Client: How does a small protein hold on to a surface crowded with lysines and arginines, yet broken up by aromatic and aliphatic side chains? That is the problem on this VRR-NUC domain-containing protein from Brachyspira.

The target sequence is: MIVFRKIDEADRIKKYKRIRQLIEVEKRDKDPFRESQIQNMIIAYLNEQNIDYHPSMSGIKASSGLAKFMKSQGINEGHSDLIIYAKTKKHEILLLELKIVKGKLSDVQKEWLRNKAKKGYAVSVAYGYYDAVYKIERYLEDKPILYGIKNIKRHTRKINYFRLPNIRRFIRRIV

The starting minibinder is: SLEEILEIIEELMETGDEGFEEIQDDVFDEAEEEFYRQNPDLILEDEDIVDREFKRFSERNEDKHLKILLKRVARRFL

Predicted starting complex, target first:
């Protein structure tokens, strides 16, 4: 059964504003969550929402011997941390990579995820717990994919895109 | 009229109207989808590079998306 979240439009805007505020609080936290803590918290969130998921073994630290065995069994070190089995109008699943707030993608992770995105999979990278909730909620609402853009930069791009002076210039040009 | 639509937008922005914010979000989402469709190699690229390319994209496509914005505002708030 496919579960689509239904939320009033006004409540949706308030939800996203609150989440964006929490993302900023998390960025300023002097004792930020570790990656394993973020994953535990997201799994609790997914369980609360009754959303199906499966974690990946790709992020597990291993001895050289265990790492070689895992690779021999087809474990891809670039694979996303979570597969979220929630169907939307556009996608069957979400491939979600979890990072600490100040984390970075490795070149291997970036290429693997980019390759999946080019094949049409929903792919997103989250930096912190609230960023992950934000991207999952957007995915469930069938919003465009936020691949790896941090929330602040996207918000700034949006504000700049629809500045009142730009709107005034456009109207004057076509009048 | 376009001048009437502009007056409505000025008021909506001043009051922080939530319906107008939703229209802005929706149009911006469409613009982002188009950006990555035209630039698939920028998916998960460095943010400085993406910012530069998005600015170039917006310069080429701004009028189209502003036209969409105006039409949706007129339909909802006329």
């Amino acid at each position: 059964m496919i579960v689509f979240r239904k939320i009033d439009e006004a409540d949706r805007i308030k939800k996203y504003k609150r989440i964006r505020q929490l993302i900023e609080v998390e960025k300023r936290d002097k004792d930020p969550f570790r990656e394993s803590q973020i994953q535990n918290m997201i799994i609790a969130y997914l369980n609360e929402q009754n959303i199906d998921y499966h974690p990946s073994m790709s992020g597990i630290k291993a001895s050289s011997g265990l790492a070689k065995f895992m690779k021999s069994q087809g474990i891809n070190e670039g694979h996303s941390d979570l597969i979220i089995y929630a169907k939307t109008k556009k996608h069957e699943i979400l491939l979600l990579e979890l990072k600490i707030v100040k984390g970075k993608l490795s070149d291997v992770q970036k290429e693997w995820l980019r390759n999946k995105a080019k094949k049409g999979y929903a792919v997103s990278v989250a930096y912190g717990y609230y960023d992950a909730v934000y991207k999952i909620e957007r995915y469930l609402e069938d919003k465009p994919i936020l691949y790896g853009i941090k929330n602040i930069k996207r918000h700034t791009r949006k504000i700049n895109y629809f500045r009142l002076p730009n709107i005034r210039r456009f109207i004057r040009r076509i009048v | 009229s376009l001048e009437e639509i502009l007056e409505i937008i000025e008021e909506l922005m001043e009051t922080g109207d939530e319906g107008f914010e939703e229209i802005q979000d929706d149009v911006f989402d469409e613009a982002e989808e188009e950006f990555y469709r035209q630039n698939p190699d920028l998916i998960l690229e460095d943010e400085d590079i993406v910012d530069r390319e998005f600015k170039r994209f917006s310069e080429r496509n701004e009028d189209k998306h502003l036209k969409i914005l105006l039409k949706r505002v007129a339909r909802r708030f006329l």

Consultant: Its 78 residues form three helices, which meet the target's charges with carboxylates and its greasy patches with nonpolar groups. Every structure and outcome here is a computed prediction, with no binding measurement behind it. Each round is compared with the current lead, initially the starting design.

Client: Do Y36K and D48Q together push affinity up or down?

Consultant: Neither direction, the prediction suggests. Lys36 keeps the tyrosine's contact with target Tyr147 and adds a hydrogen bond to the target's Ile145 backbone, while Gln48 gives up a salt bridge to target Lys153. Gain and loss may cancel, and neither substitution is kept.

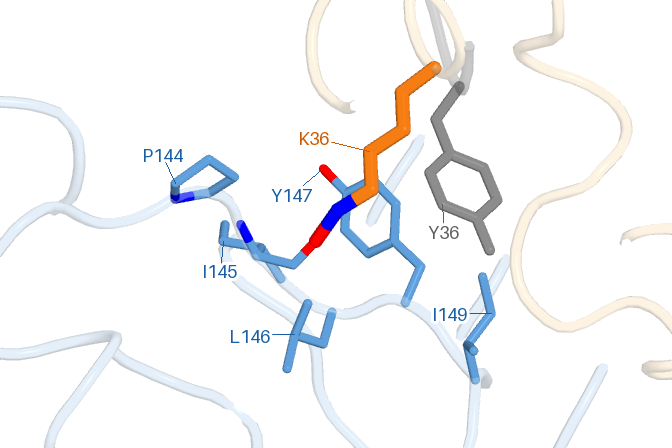
Y36K beside target Ile145 and Tyr147, with the old side chain gray, the new one orange and target residues blue. The close-ups each come from a single predicted structure, whose polar contacts are dashed; the text goes by what most predictions agree on, which may be fewer bonds.

Client: Following E21M, how does binding compare with the current lead?

Consultant: It is predicted to be comparable, so the lead stands. Binder Glu21 pairs with target Lys17, whereas methionine finds no lasting partner. That salt bridge appears dispensable.

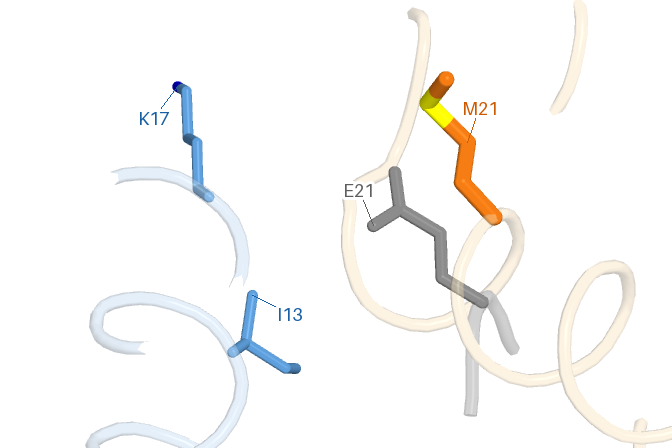
E21M with target Ile13 and Lys17.

Client: With Q24W, is binding tightened or loosened?

Consultant: Seemingly neither, as modelled. Like glutamine, tryptophan lies against target Phe162, and it also reaches Ile159 and hydrogen-bonds to the Lys158 backbone. However, binder Phe28 loses contact with Phe162, which may offset those additions. Gln24 stays.

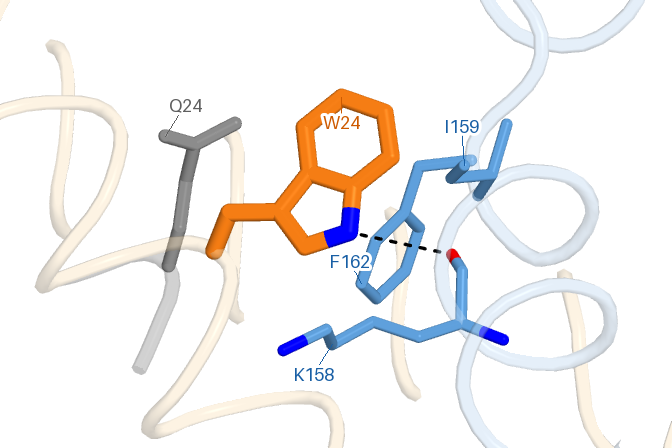
Q24W with target Lys158, Ile159 and Phe162.

Client: What do you predict for complex formation with Y36A plus E62K?

Consultant: It is predicted to be essentially unaffected, so the pair is set aside. Ala36 only grazes target Tyr147, where tyrosine rests, though binder Phe35 picks up that contact. Lys62 settles against target Tyr161 and Asn166, which glutamate hardly reaches. This round cannot separate the two effects.

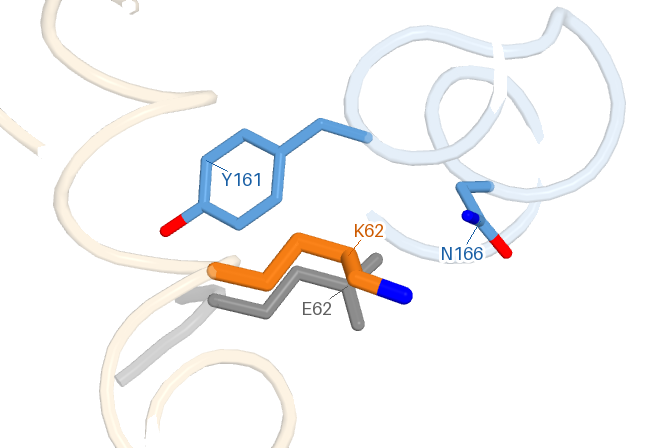
E62K with target Tyr161 and Asn166.

Client: Does L66T favour or disfavour binding?

Consultant: It is expected to do neither, and Leu66 remains. Leucine touches target Phe162 and Phe170, while threonine touches Ile167 and Phe170. Its methyl group may preserve enough nonpolar surface for this patch.

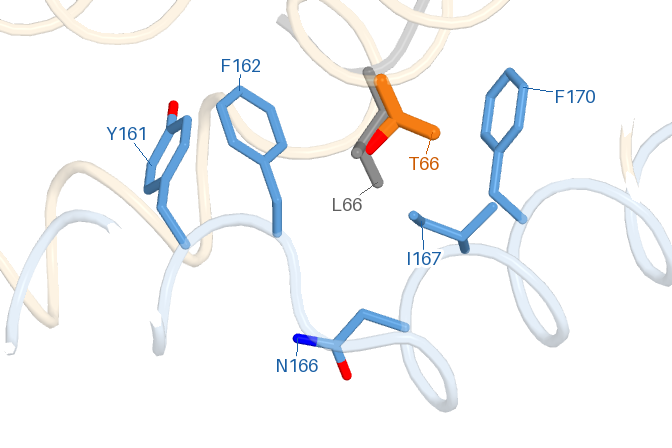
L66T with target Phe162, Ile167 and Phe170.

Client: Does the D48N variant retain less affinity than the current lead?

Consultant: No, its predicted affinity is about the same, and the lead is unchanged. A hydrogen bond to target Lys153 replaces the salt bridge, so a charge seems unnecessary here.

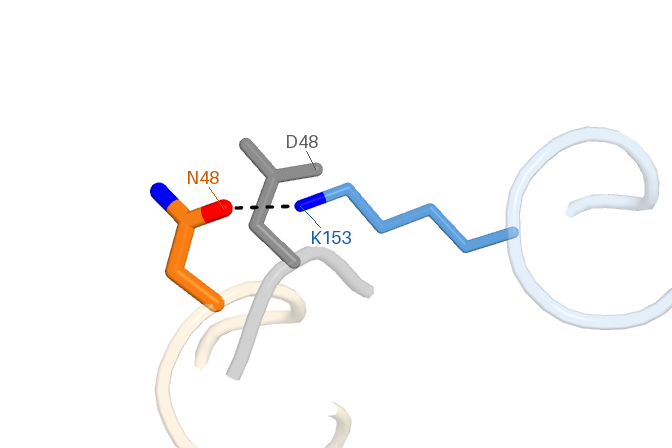
D48N with target Lys153.

Client: I'd welcome your opinion on whether I9W moves affinity up or down.

Consultant: Neither way, by the prediction. Isoleucine contacts target Ile167, and tryptophan spans both Leu164 and Ile167. The patch apparently accepts a larger side chain without rewarding it, so Ile9 stays.

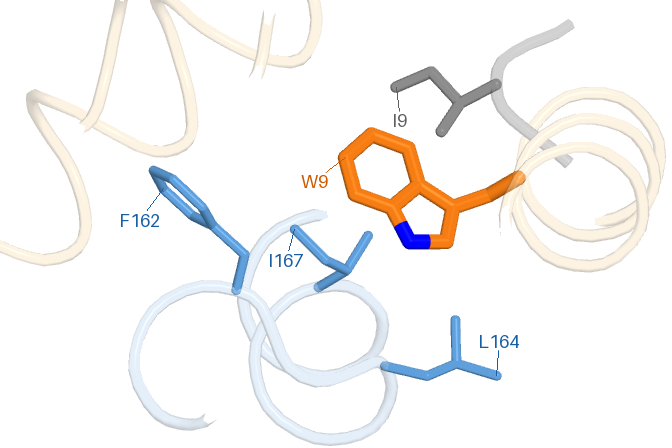
I9W with target Phe162, Leu164 and Ile167.

Client: With E62K alone, how does the binder compare with the current lead?

Consultant: It is predicted to bind better, and becomes the lead. Glutamate's glancing contact with target Tyr161 and Asn166 turns into real packing, and binder Leu66 also reaches Asn166. Lysine's longer hydrocarbon stem probably suits the aromatic ring better than a carboxylate does. This suggests that Y36A cancels the benefit when the two are combined.

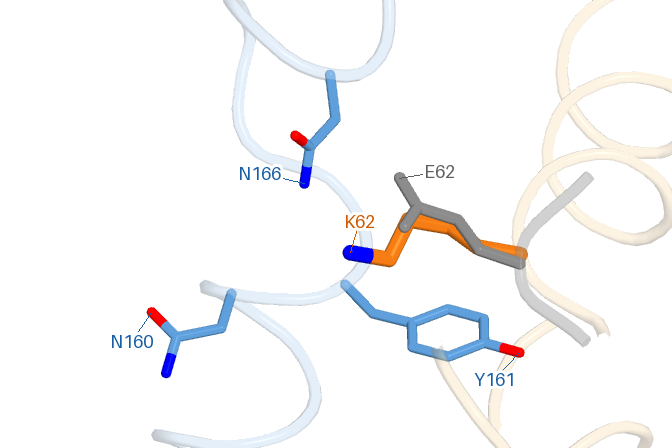
E62K with target Asn160, Tyr161 and Asn166.

Client: Does L66S tighten or loosen binding?

Consultant: It loosens it, by the look of the model, so Leu66 is retained. Leucine touches target Phe162, Asn166 and Phe170, but serine keeps only Phe170. Small, polar and lacking threonine's methyl group, it probably leaves this greasy patch poorly covered.

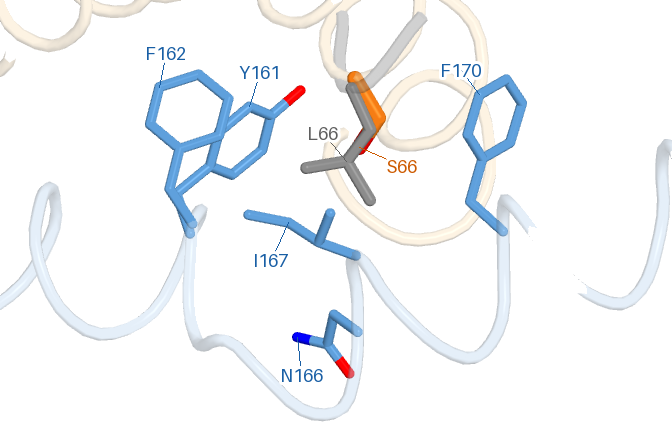
L66S with target Phe162, Asn166 and Phe170.

Client: Predict the effect of F20Y and D25E on complex formation.

Consultant: It is predicted to be favoured, and both join Lys62 in the lead. Binder Asp25 pairs with target Arg20 and Lys158, whereas Glu25 engages Arg138, Arg154 and Lys158. Tyr20 just brushes target Ile167, while phenylalanine has no stable contact. Glutamate's extra reach into the basic cluster is a plausible explanation, but neither substitution is tested alone.

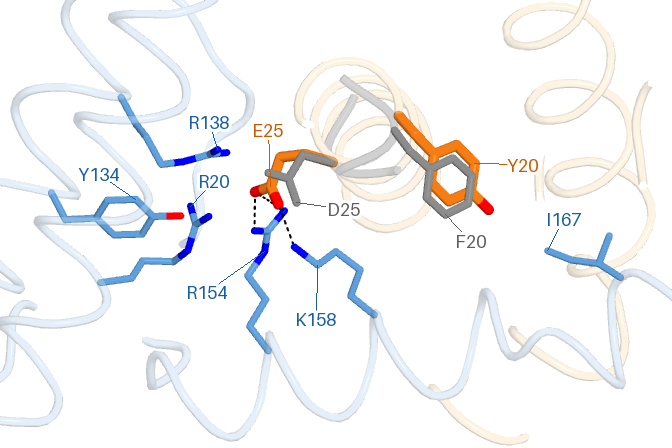
D25E and F20Y with target Arg20, Arg138, Arg154, Lys158 and Ile167.

Client: Comment on whether Q24T with L44Y favours or disfavours binding.

Consultant: The pair strongly disfavours predicted binding and is dropped. Thr24 keeps glutamine's contact with target Phe162. In the binder's loop, Leu44 nestles among target Leu113, Arg114, Val125 and Tyr147. Tyrosine loses Arg114, adds Leu105, Val123 and Gly148, and hydrogen-bonds to the backbone of Val123 and Ser124. These richer contacts do not explain the result. The ring might crowd the pocket, or β-branched threonine might weaken its helix.

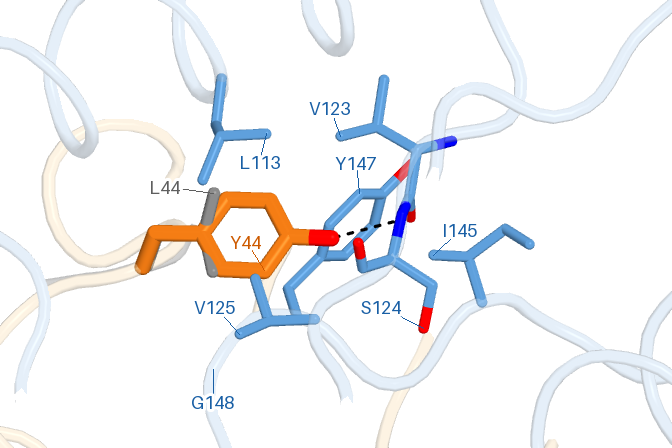
L44Y with target Leu113, Val123, Ser124, Val125 and Tyr147.

Client: Does R76Y leave less affinity than the current lead has?

Consultant: Yes, it is computed to retain less. Binder Arg76 has no persistent target contact in this lead, and tyrosine merely skims target Glu9 and Ile13. Binder Glu25 loses its bridge to target Arg138, so the cost may be indirect. Arg76 stays.

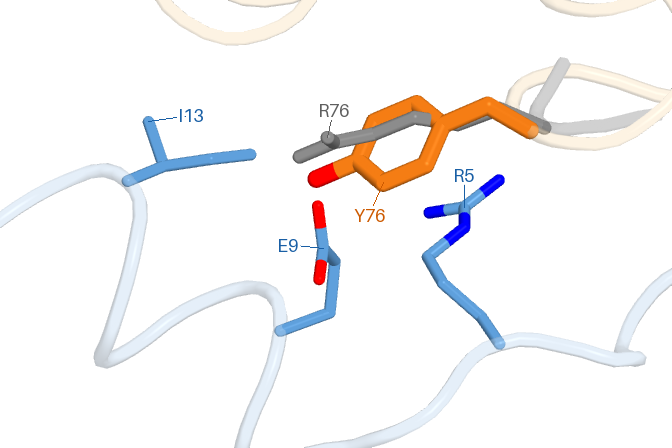
R76Y with target Arg5, Glu9 and Ile13, the old binder overlaid on the new pose.

Client: Would R76Q push affinity up or down?

Consultant: Down, in the prediction, so it is not kept. Neither arginine nor glutamine holds the target steadily here, but the bridge from binder Glu25 to target Arg138 disappears again. Arginine may help the binder's own structure, though the local contacts offer no explanation.

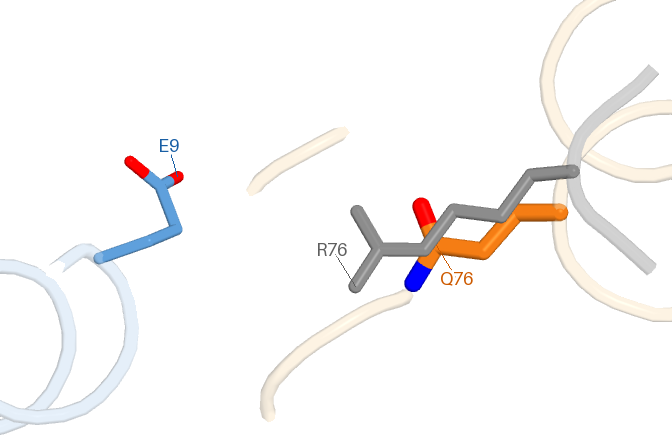
R76Q with target Glu9.

Client: Following L6I and Q24M, how does binding compare?

Consultant: It is predicted to be worse than the current lead's, and both are discarded. Ile6 meets target Arg168 and Ile171 as leucine does, and Met24 meets target Phe162 as glutamine does. With the partners unchanged, the contacts reveal neither the cause nor which substitution is responsible.

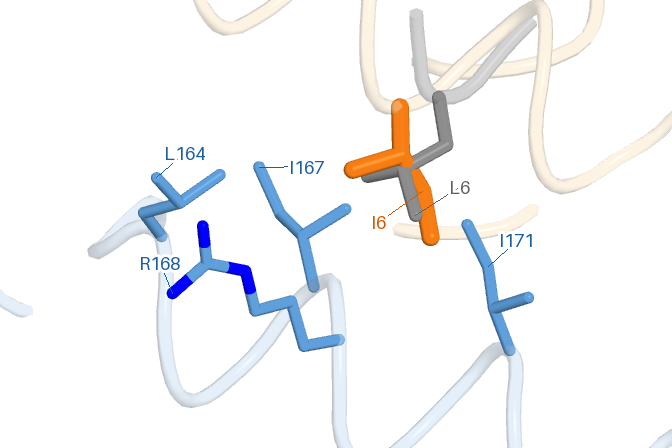
L6I with target Arg168 and Ile171.

Client: With K62L, is binding tightened or loosened?

Consultant: Tightened, as modelled, and the substitution is kept. Leucine holds lysine's contacts with target Tyr161 and Asn166, while binder Leu66 gains target Ile167. The progression from glutamate to lysine to leucine suggests that this position benefits from nonpolar surface and needs no positive charge.

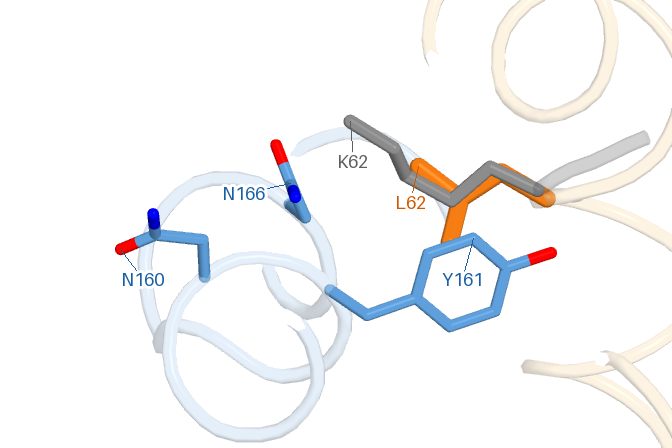
K62L with target Asn160, Tyr161 and Asn166.

Client: Which design ranks best overall?

Consultant: The one carrying F20Y, D25E and E62L relative to the start. It ranks far above the starting design, and its interface is predicted with confidence.

Its sequence is: SLEEILEIIEELMETGDEGYEEIQEDVFDEAEEEFYRQNPDLILEDEDIVDREFKRFSERNLDKHLKILLKRVARRFL

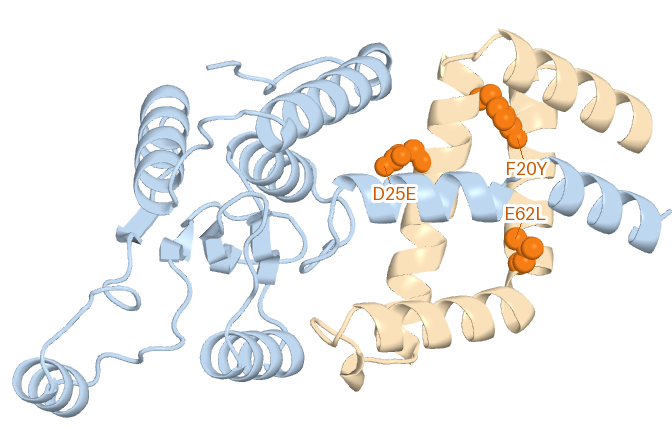
The final complex, with the target pale blue, the binder pale orange and the side chains from F20Y, D25E and E62L as orange spheres.

Client: So what does this target want from a binder?

Consultant: The predictions favour nonpolar cover along the target's helical stretch from Tyr161 to Ile174. Binder Phe28, Phe54 and Leu62 surround Tyr161, while Leu66, Leu69 and Leu70 together cover Phe162 and Phe170. The first helix adds Leu2, Leu6, Ile9 and Met13 against the target's aliphatic side chains. At binder position 62, leucine does best of those tried, and position 66 tolerates threonine but suffers with serine.

They also favour carboxylates facing target Arg138, Arg154 and Lys158, supplied by Glu25, Asp29 and Glu32, although Glu25 is assessed only alongside Tyr20. The binder's charges at 21 and 48 seem optional. Near target Tyr147, the favoured design keeps Tyr36 and Leu44.

The predictions argue against replacing binder Arg76 with tyrosine or glutamine, against L6I with Q24M, and most strongly against Q24T with L44Y. Extra bulk or extra contacts alone do not ensure better predicted binding.